# Designing a nanobody against a Streptomyces sigma-70-like protein

The target is a sigma-70-like protein from Streptomyces, possibly a single domain of it. The binding site is mostly helical and mixes charged and hydrophobic side chains.

Target sequence: MGGIEVLEVLIPADLAAFCSRRCPLYARYSSLRTSNWAAGTEIAAAALGDLALLWQEALESPSPAALSWHLLSRRVARSVRGQAADRLHKSLSARQADVVLLRYRLGLTARDAADIMGIATADVLVASRAALRSLP

Starting nanobody: QVQLQESGGGLVQAGGSLRLSCAASGSISDVVVMGWYRQAPGKQRELVAHSLSNGYIEYADSVKGRFTISRDNAKNTVYLQMNSLKPEDTAVYYCNAIIELRSGTDRSYWGQGTQVTVSS

Backbone model:
Amino acid sequence: MGGIEVLEVLIPADLAAFCSRRCPLYARYSSLRTSNWAAGTEIAAAALGDLALLWQEALESPSPAALSWHLLSRRVARSVRGQAADRLHKSLSARQADVVLLRYRLGLTARDAADIMGIATADVLVASRAALRSLP
Amino acid sequence: QVQLQESGGGLVQAGGSLRLSCAASGSISDVVVMGWYRQAPGKQRELVAHSLSNGYIEYADSVKGRFTISRDNAKNTVYLQMNSLKPEDTAVYYCNAIIELRSGTDRSYWGQGTQVTVSS
Repeated sequence: MGGIEVLEVLIPADLAAFCSRRCPLYARYSSLRTSNWAAGTEIAAAALGDLALLWQEALESPSPAALSWHLLSRRVARSVRGQAADRLHKSLSARQADVVLLRYRLGLTARDAADIMGIATADVLVASRAALRSLP
Repeated sequence: QVQLQESGGGLVQAGGSLRLSCAASGSISDVVVMGWYRQAPGKQRELVAHSLSNGYIEYADSVKGRFTISRDNAKNTVYLQMNSLKPEDTAVYYCNAIIELRSGTDRSYWGQGTQVTVSS
């Protein structure tokens, strides 16, 4: 029997909780942006994998959520580069476009969108108002 | 291989100013985050400020209004302007960069540190 010795990997409980809470939404957001559920799921997993390697830096920051969102956003932006980008990200700032997607296409409250993006709820509301003024 | 070169530390009287700089060089695909941490004797390292490549900036509460981080993306260089310095700002200041490798993995790099000493 040519068995593979399996090492037990210890993942910090706080990292596991952080990832478990965010993975479904990251997958939905990425799937929406890429118009591809398999690619979206892969991007979400890769971004959380990056975060795992950077968890110490995340804990030392004021907002692990902001770093995590940045890691995801960068991977999504790379994946859609050179293709017909969604109109929101062409017409709006990245923050405004993301707030619109999270709140109105994915149905999050302003508080939940703020938690995901690692920004203040007031900043989400400001971005929402600015986006509505810029759209026809 | 990525190297970080820090400069600008030193001795200054309370109320004074210093400007730190840190340049990243080597095989860099993209710079995801650049920032500054500090560690005083007997204390844990703490974030001072960092700048994400999307323009988002975070500061520790203890330095808000006194310190300003800025970045020159063409030179892969980050600066920390430290004004109204206090004795409690005395620490070794470390540059940190999160760099995208060619593999697509993001990795953290640290400078050697520069001493900042604020006398009363």

Numbering runs sequentially along each chain, not by an antibody scheme. Every structure and binding outcome here is a prediction, with no measured affinity behind it. Each mutant is built on the current lead and compared with it. Replacements are always in the nanobody.

## CDR3 and its neighbouring loops

Problem: Val33 in CDR1 grazes target Leu67 and His70, and Arg107 in CDR3 grazes target Leu54. What does Val33→Thr/Arg107→Leu do?

Solution: Predicted binding is much weaker, and no reliable pose emerges. Such light contacts do not explain the loss.

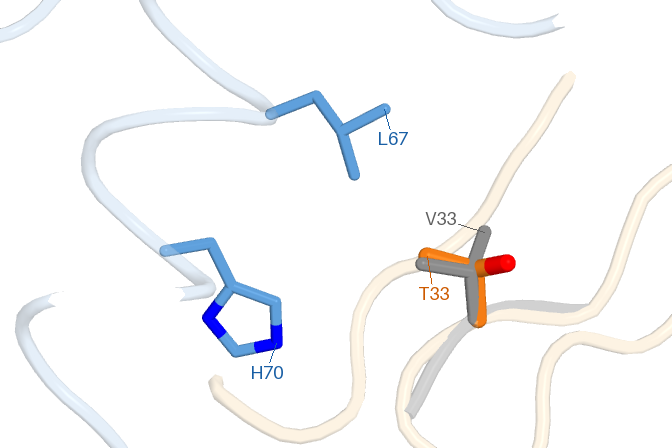
Val33→Thr is overlaid on the earlier pose near target Leu67 and His70, with the old side chain gray, the new one orange and target residues blue. Throughout, dashed lines are the polar contacts of just the one model drawn; the description keeps to bonds found in a majority of the models.

Problem: Glu100 forms salt bridges with target Arg74 and Arg78, and the Gly104 backbone hydrogen-bonds to target Arg75. Asp106 pairs with target Arg74 but lies against the like-charged target Asp50. How does Glu100→Gln/Gly104→Leu/Asp106→Gly fare?

Solution: It is predicted to impair binding severely, leaving the pose uncertain. Removing two acids that face arginines may be responsible.

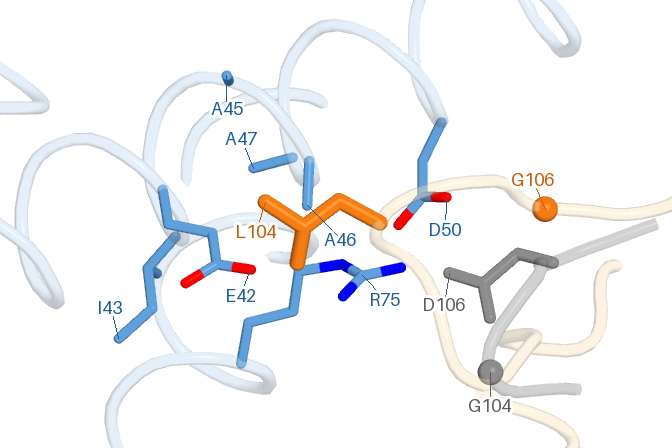
Gly104→Leu/Asp106→Gly is overlaid on the earlier pose near target Ala46, Asp50 and Arg75.

Problem: Asn54 in CDR2 hydrogen-bonds to and rests against target His70, while Gly104 reaches target Arg75. What follows from Asn54→Thr/Gly104→Tyr?

Solution: The mutant is far inferior by the score and cannot be placed with confidence. Threonine may miss the histidine, or the CDR3 turn may need glycine's flexibility.

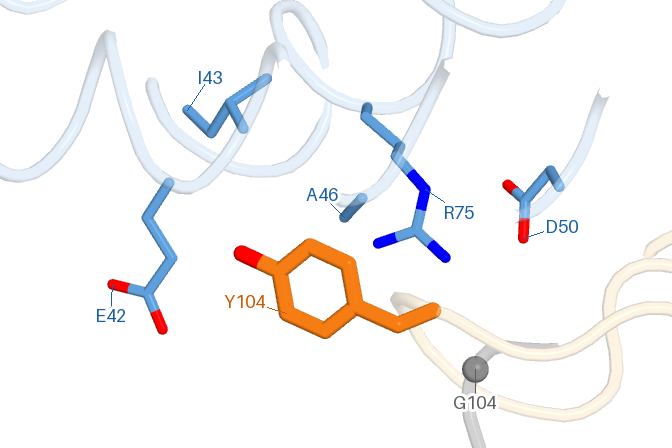
Gly104→Tyr is overlaid on the earlier pose near target Ala46, Asp50 and Arg75.

## Around target His70 and Arg74

Problem: Ser53 hydrogen-bonds to target His70 through side chain and backbone. Tyr56 brushes target Ala66, Arg95, Gly118 and Ile119, and Thr105 brushes target Asp50 and Leu53. What is the effect of Ser53→Gly/Tyr56→Phe/Thr105→Ser?

Solution: It is predicted to bind more weakly, with no dependable pose. The lost Ser53 hydroxyl is a plausible cause, since the other two residues make only marginal contact.

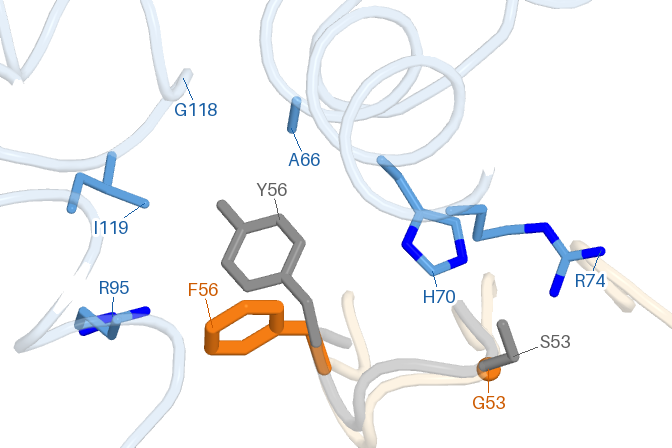
Tyr56→Phe/Ser53→Gly is shown with target Ala66, His70 and Arg95.

Problem: Glu58 lies against target Pro62, and Glu100 and Asp106 both pair with target Arg74. How does Glu58→Leu/Glu100→Ser/Asp106→Arg compare?

Solution: It is predicted to be very damaging, and the pose is unresolved. Although Arg106 could complement target Asp50, the mutant probably brings too much positive charge to the target's arginines.

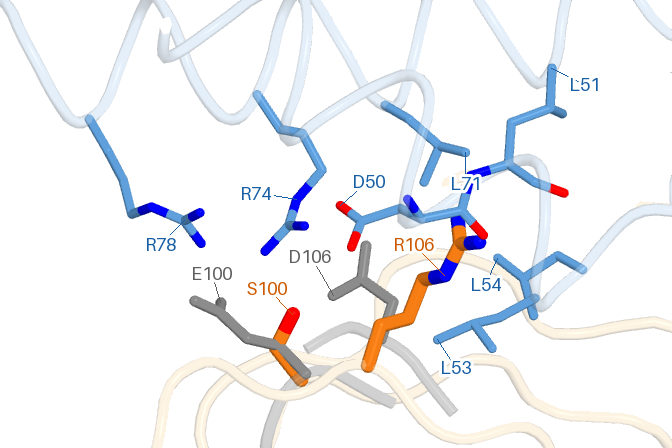
Asp106→Arg/Glu100→Ser is overlaid on the earlier pose near target Asp50, Arg74 and Arg78.

Problem: Leu52 rests on target His70, to which Ser53 and Asn54 hydrogen-bond. What happens with Leu52→Tyr/Ser53→Asn/Asn54→Leu?

Solution: Predicted binding falls sharply, and no trustworthy pose is found. Changing all three residues likely disrupts their fit around the histidine ring.

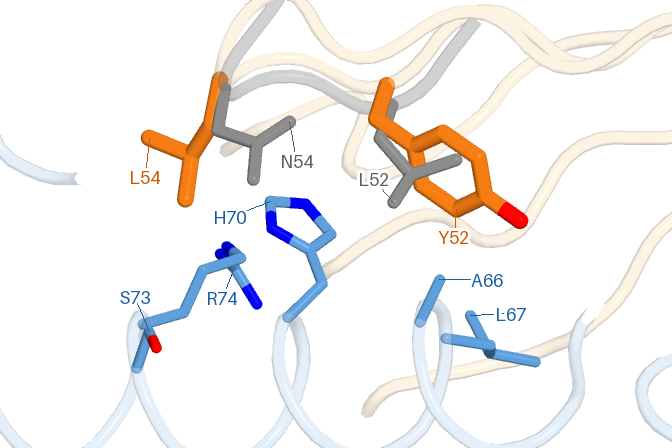
Leu52→Tyr/Asn54→Leu is overlaid on the earlier pose near target Ala66, Leu67 and His70.

Problem: Leu52 contacts target His70, while Arg102 in CDR3 has no lasting target contact. What does Leu52→Phe/Arg102→Pro do?

Solution: It is predicted to improve binding and becomes the current lead. Phe52 covers target Ala66 and Leu67 as well as His70. Pro102 makes no steady contact, and the Gly104 bond to target Arg75 disappears. Broader packing or a stiffer CDR3 could explain the gain.

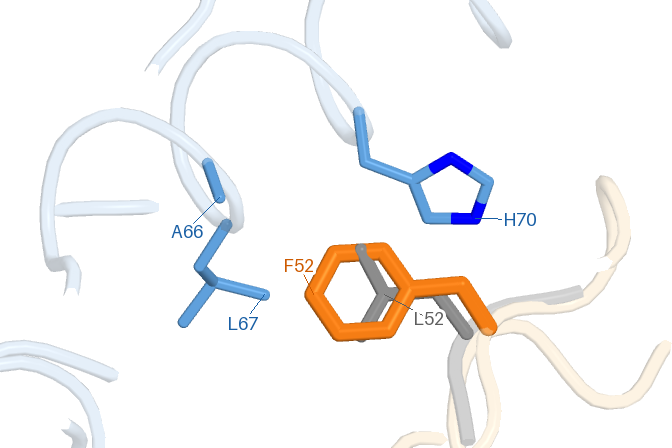
Leu52→Phe is shown with target Ala66, Leu67 and His70.

## Near target Asp50 and Arg95

Problem: Phe52 covers target Ala66, Leu67 and His70, Tyr56 skims target Ala66, Arg95 and Gly118, and Asp106 sits against target Asp50. How does Phe52→Leu/Tyr56→Asn/Asp106→Tyr fare?

Solution: It is predicted to bind much more tightly and becomes the current lead, keeping Pro102. Tyr106 packs against target Asp50, Leu54 and Leu71 and hydrogen-bonds to target Arg74. Asn56 bonds to target Arg95, and the restored Leu52 touches target Ala66 and His70.

Elsewhere, Tyr37 gains a bond to the target Glu60 backbone, and His50 settles against target Ser61 and Pro62. Val32 loses its backbone bond to target His70, and Leu47 leaves target Ser61. Trading charge repulsion for aromatic packing probably helps, though no replacement is tested alone.

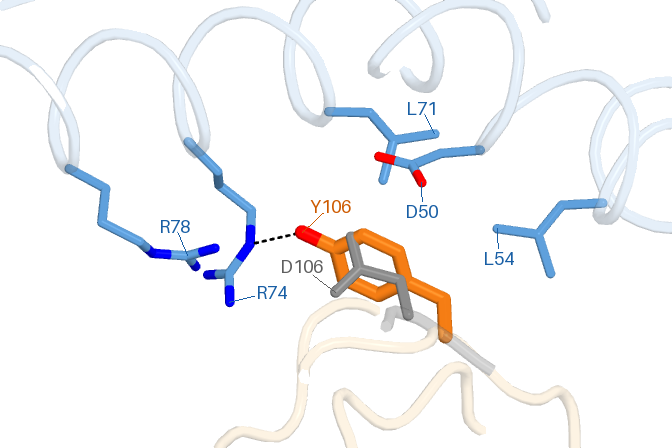
Asp106→Tyr is shown with target Asp50, Leu54, Leu71 and Arg74.

Problem: Asn56 bonds to target Arg95, Ile98 packs against target Leu54, Glu57 and Leu67, and Tyr106 bonds to target Arg74. What follows from Asn56→Arg/Ile98→Gln/Tyr106→Phe?

Solution: Predicted binding is weaker. Arg56 leaves target Arg95 for target Ala66 and the Gly118 backbone, and Gln98 loses target Leu67. Phe106 keeps its packing and adds target Leu53, but has no hydroxyl for target Arg74. The recent Tyr37 and His50 contacts also vanish. The lost hydrogen bonds and poorer packing at 98 may all contribute.

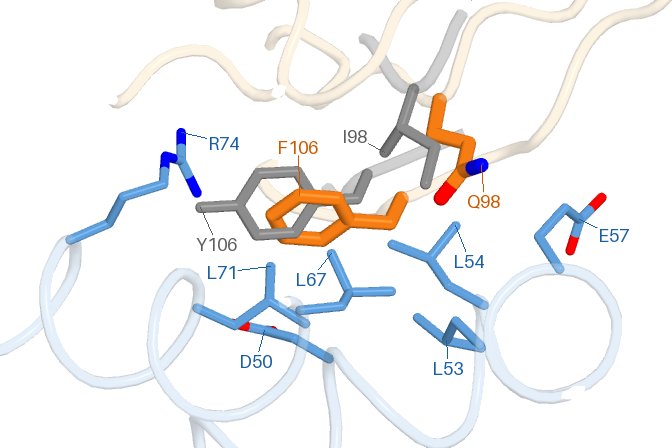
Tyr106→Phe/Ile98→Gln is shown with target Leu54, Leu67, Leu71 and Arg74.

## CDR2 and the target's Pro62–Arg78 stretch

Problem: His50 rests on target Ser61 and Pro62, and Glu100 bridges target Arg74 and Arg78. What is the effect of His50→Phe/Glu100→Gln?

Solution: It is predicted to impair binding heavily, with no credible pose. Glutamine keeps glutamate's shape without its charge, suggesting that the salt bridges matter, though Phe50 may also fit poorly.

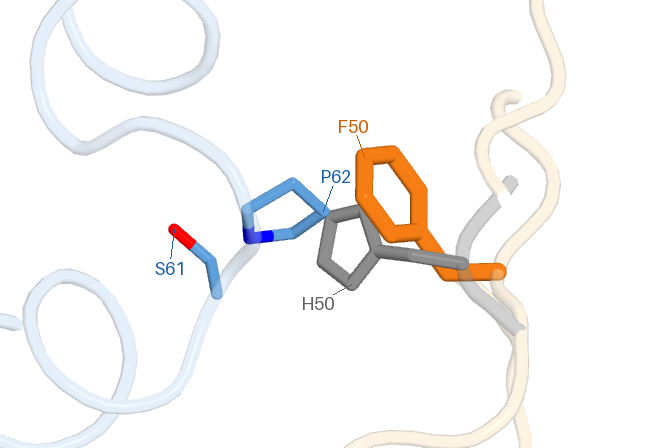
His50→Phe is overlaid on the earlier pose near target Ser61 and Pro62.

Problem: Leu52 touches target Ala66 and His70, and Ser53 bonds to that histidine. How does Leu52→His/Ser53→His compare?

Solution: The mutant is markedly inferior by the score, and its placement is uncertain. Two polar rings may suit this patch less well than a hydrophobic side chain and a small hydroxyl.

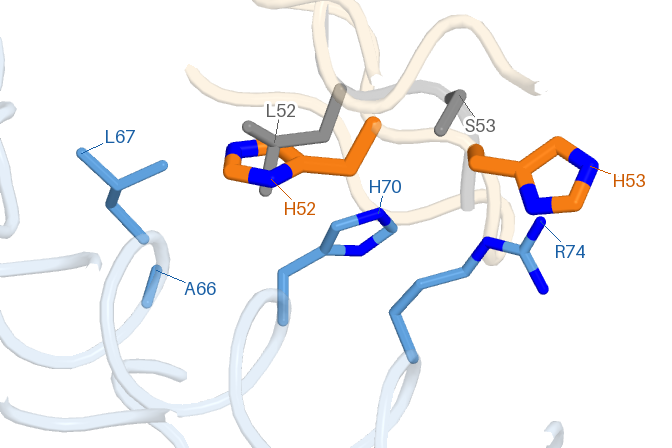
Leu52→His/Ser53→His is shown with target Ala66, Leu67 and His70.

Problem: Leu52 and Ser53 meet target His70, while Tyr106 lies on target Asp50, Leu54 and Leu71. What does Leu52→Val/Ser53→Ala/Tyr106→Arg do?

Solution: It is predicted to bind far more weakly and yields no convincing pose. Valine has less reach, alanine lacks the hydroxyl, and arginine may be repelled by target Arg74.

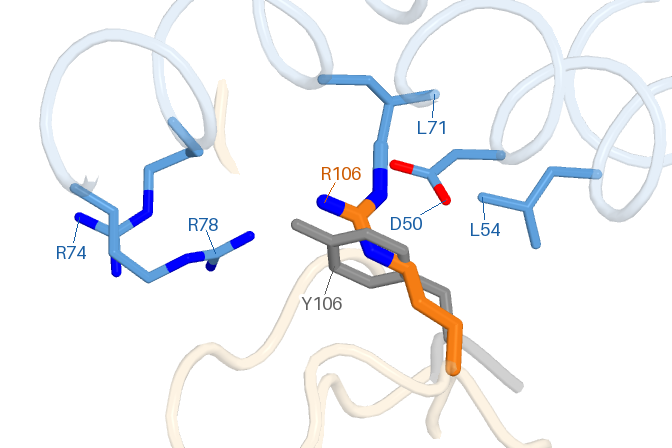
Tyr106→Arg is shown with target Asp50, Leu54, Leu71 and Arg74.

## CDR3 along target Glu57 and Leu71

Problem: Asn56 bonds to target Arg95, Leu101 has no steady target contact, and Ser108 bonds to target Glu57. What happens with Asn56→Ser/Leu101→Thr/Ser108→Asp?

Solution: Predicted binding drops steeply, and the pose is unreliable. Asp108 would set one acid against another, and serine may be too short to reach target Arg95.

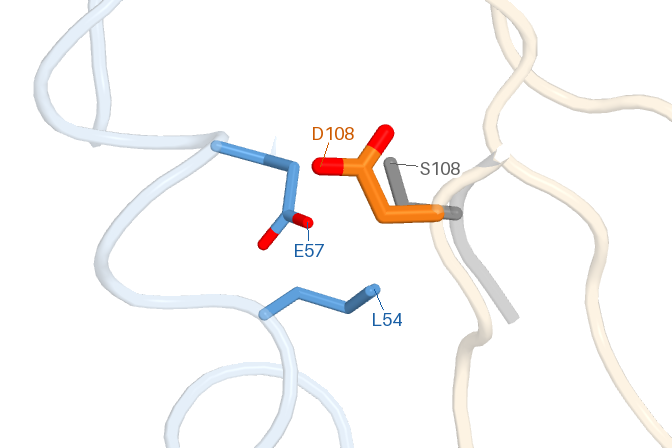
Ser108→Asp is overlaid on the earlier pose near target Leu54 and Glu57.

Problem: Val32 rests on target Arg74, Tyr106 spans target Asp50, Leu54, Leu71 and Arg74, and Ser108 bonds to target Glu57. How does Val32→Ser/Tyr106→His/Ser108→Thr fare?

Solution: It is predicted to be highly damaging. Ser32 shifts to target His70, His106 retains only target Leu71, and Thr108 keeps the bond to target Glu57. Tyr37 loses its bond to the target Glu60 backbone, and Asn54 stops packing on target His70. The smaller ring at 106 probably accounts for part of the loss.

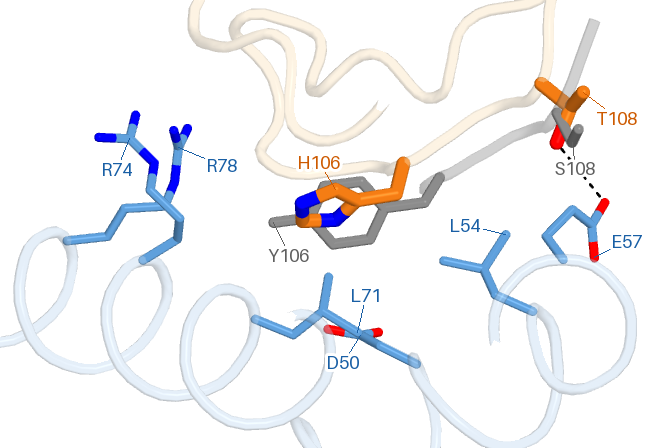
Tyr106→His/Ser108→Thr is shown with target Leu54, Glu57, Leu71 and Arg74.

Problem: Val33 grazes target Leu67, and Glu100 and Tyr106 both engage target Arg74. What follows from Val33→Ile/Glu100→Trp/Tyr106→Trp?

Solution: Predicted binding is far weaker, with no well-defined pose. The salt bridges of Glu100 become impossible, and two tryptophans may crowd the site.

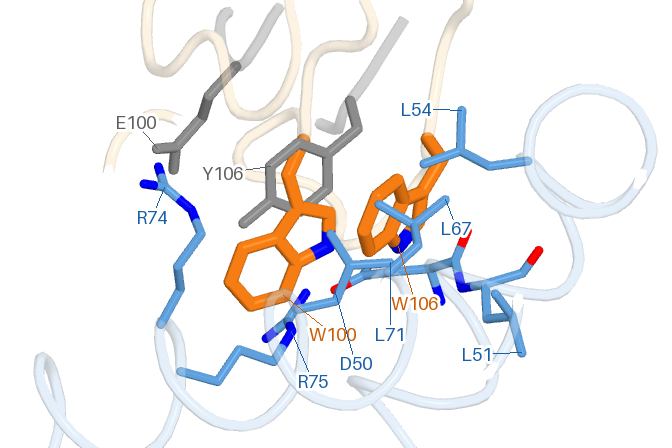
Tyr106→Trp/Glu100→Trp is overlaid on the earlier pose near target Asp50, Leu54, Leu71 and Arg74.

## What the target wants

The best design carries Tyr56→Asn/Arg102→Pro/Asp106→Tyr. It is predicted to bind much more tightly than the starting nanobody, with a confidently modelled interface.

Final nanobody: QVQLQESGGGLVQAGGSLRLSCAASGSISDVVVMGWYRQAPGKQRELVAHSLSNGNIEYADSVKGRFTISRDNAKNTVYLQMNSLKPEDTAVYYCNAIIELPSGTYRSYWGQGTQVTVSS

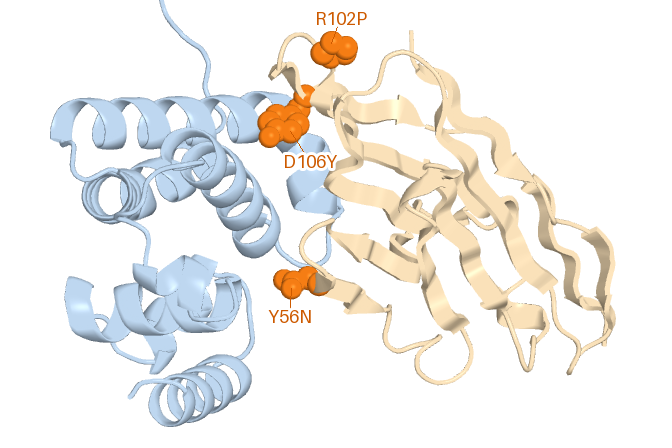
The whole final complex is shown with the target pale blue, the binder pale orange and the side chains that differ from the start as orange spheres.

These preferences are inferences, because the replacements always come in groups. In CDR3, the predictions favor an acid at 100 for target Arg74 and Arg78, and tyrosine at 106 to cover target Leu54 and Leu71 while bonding to Arg74. They also favor hydrophobic Ile98 against target Leu54 and Leu67, and a small hydroxyl at 108 for target Glu57.

In CDR2, they favor leucine or phenylalanine at 52 with Ser53 and Asn54 around target His70, His50 against target Pro62, and neutral, polar Asn56 for target Arg95. Asp30 and Val32 support the contact with target Arg74, and framework Tyr37 and Arg45 hold target Glu60, although of these four only Val32 is ever varied.

The predictions argue against removing the charge at 100, replacing Ser53, adding bulk at 104, or placing like charges together, as with arginine at 106 or aspartate at 108.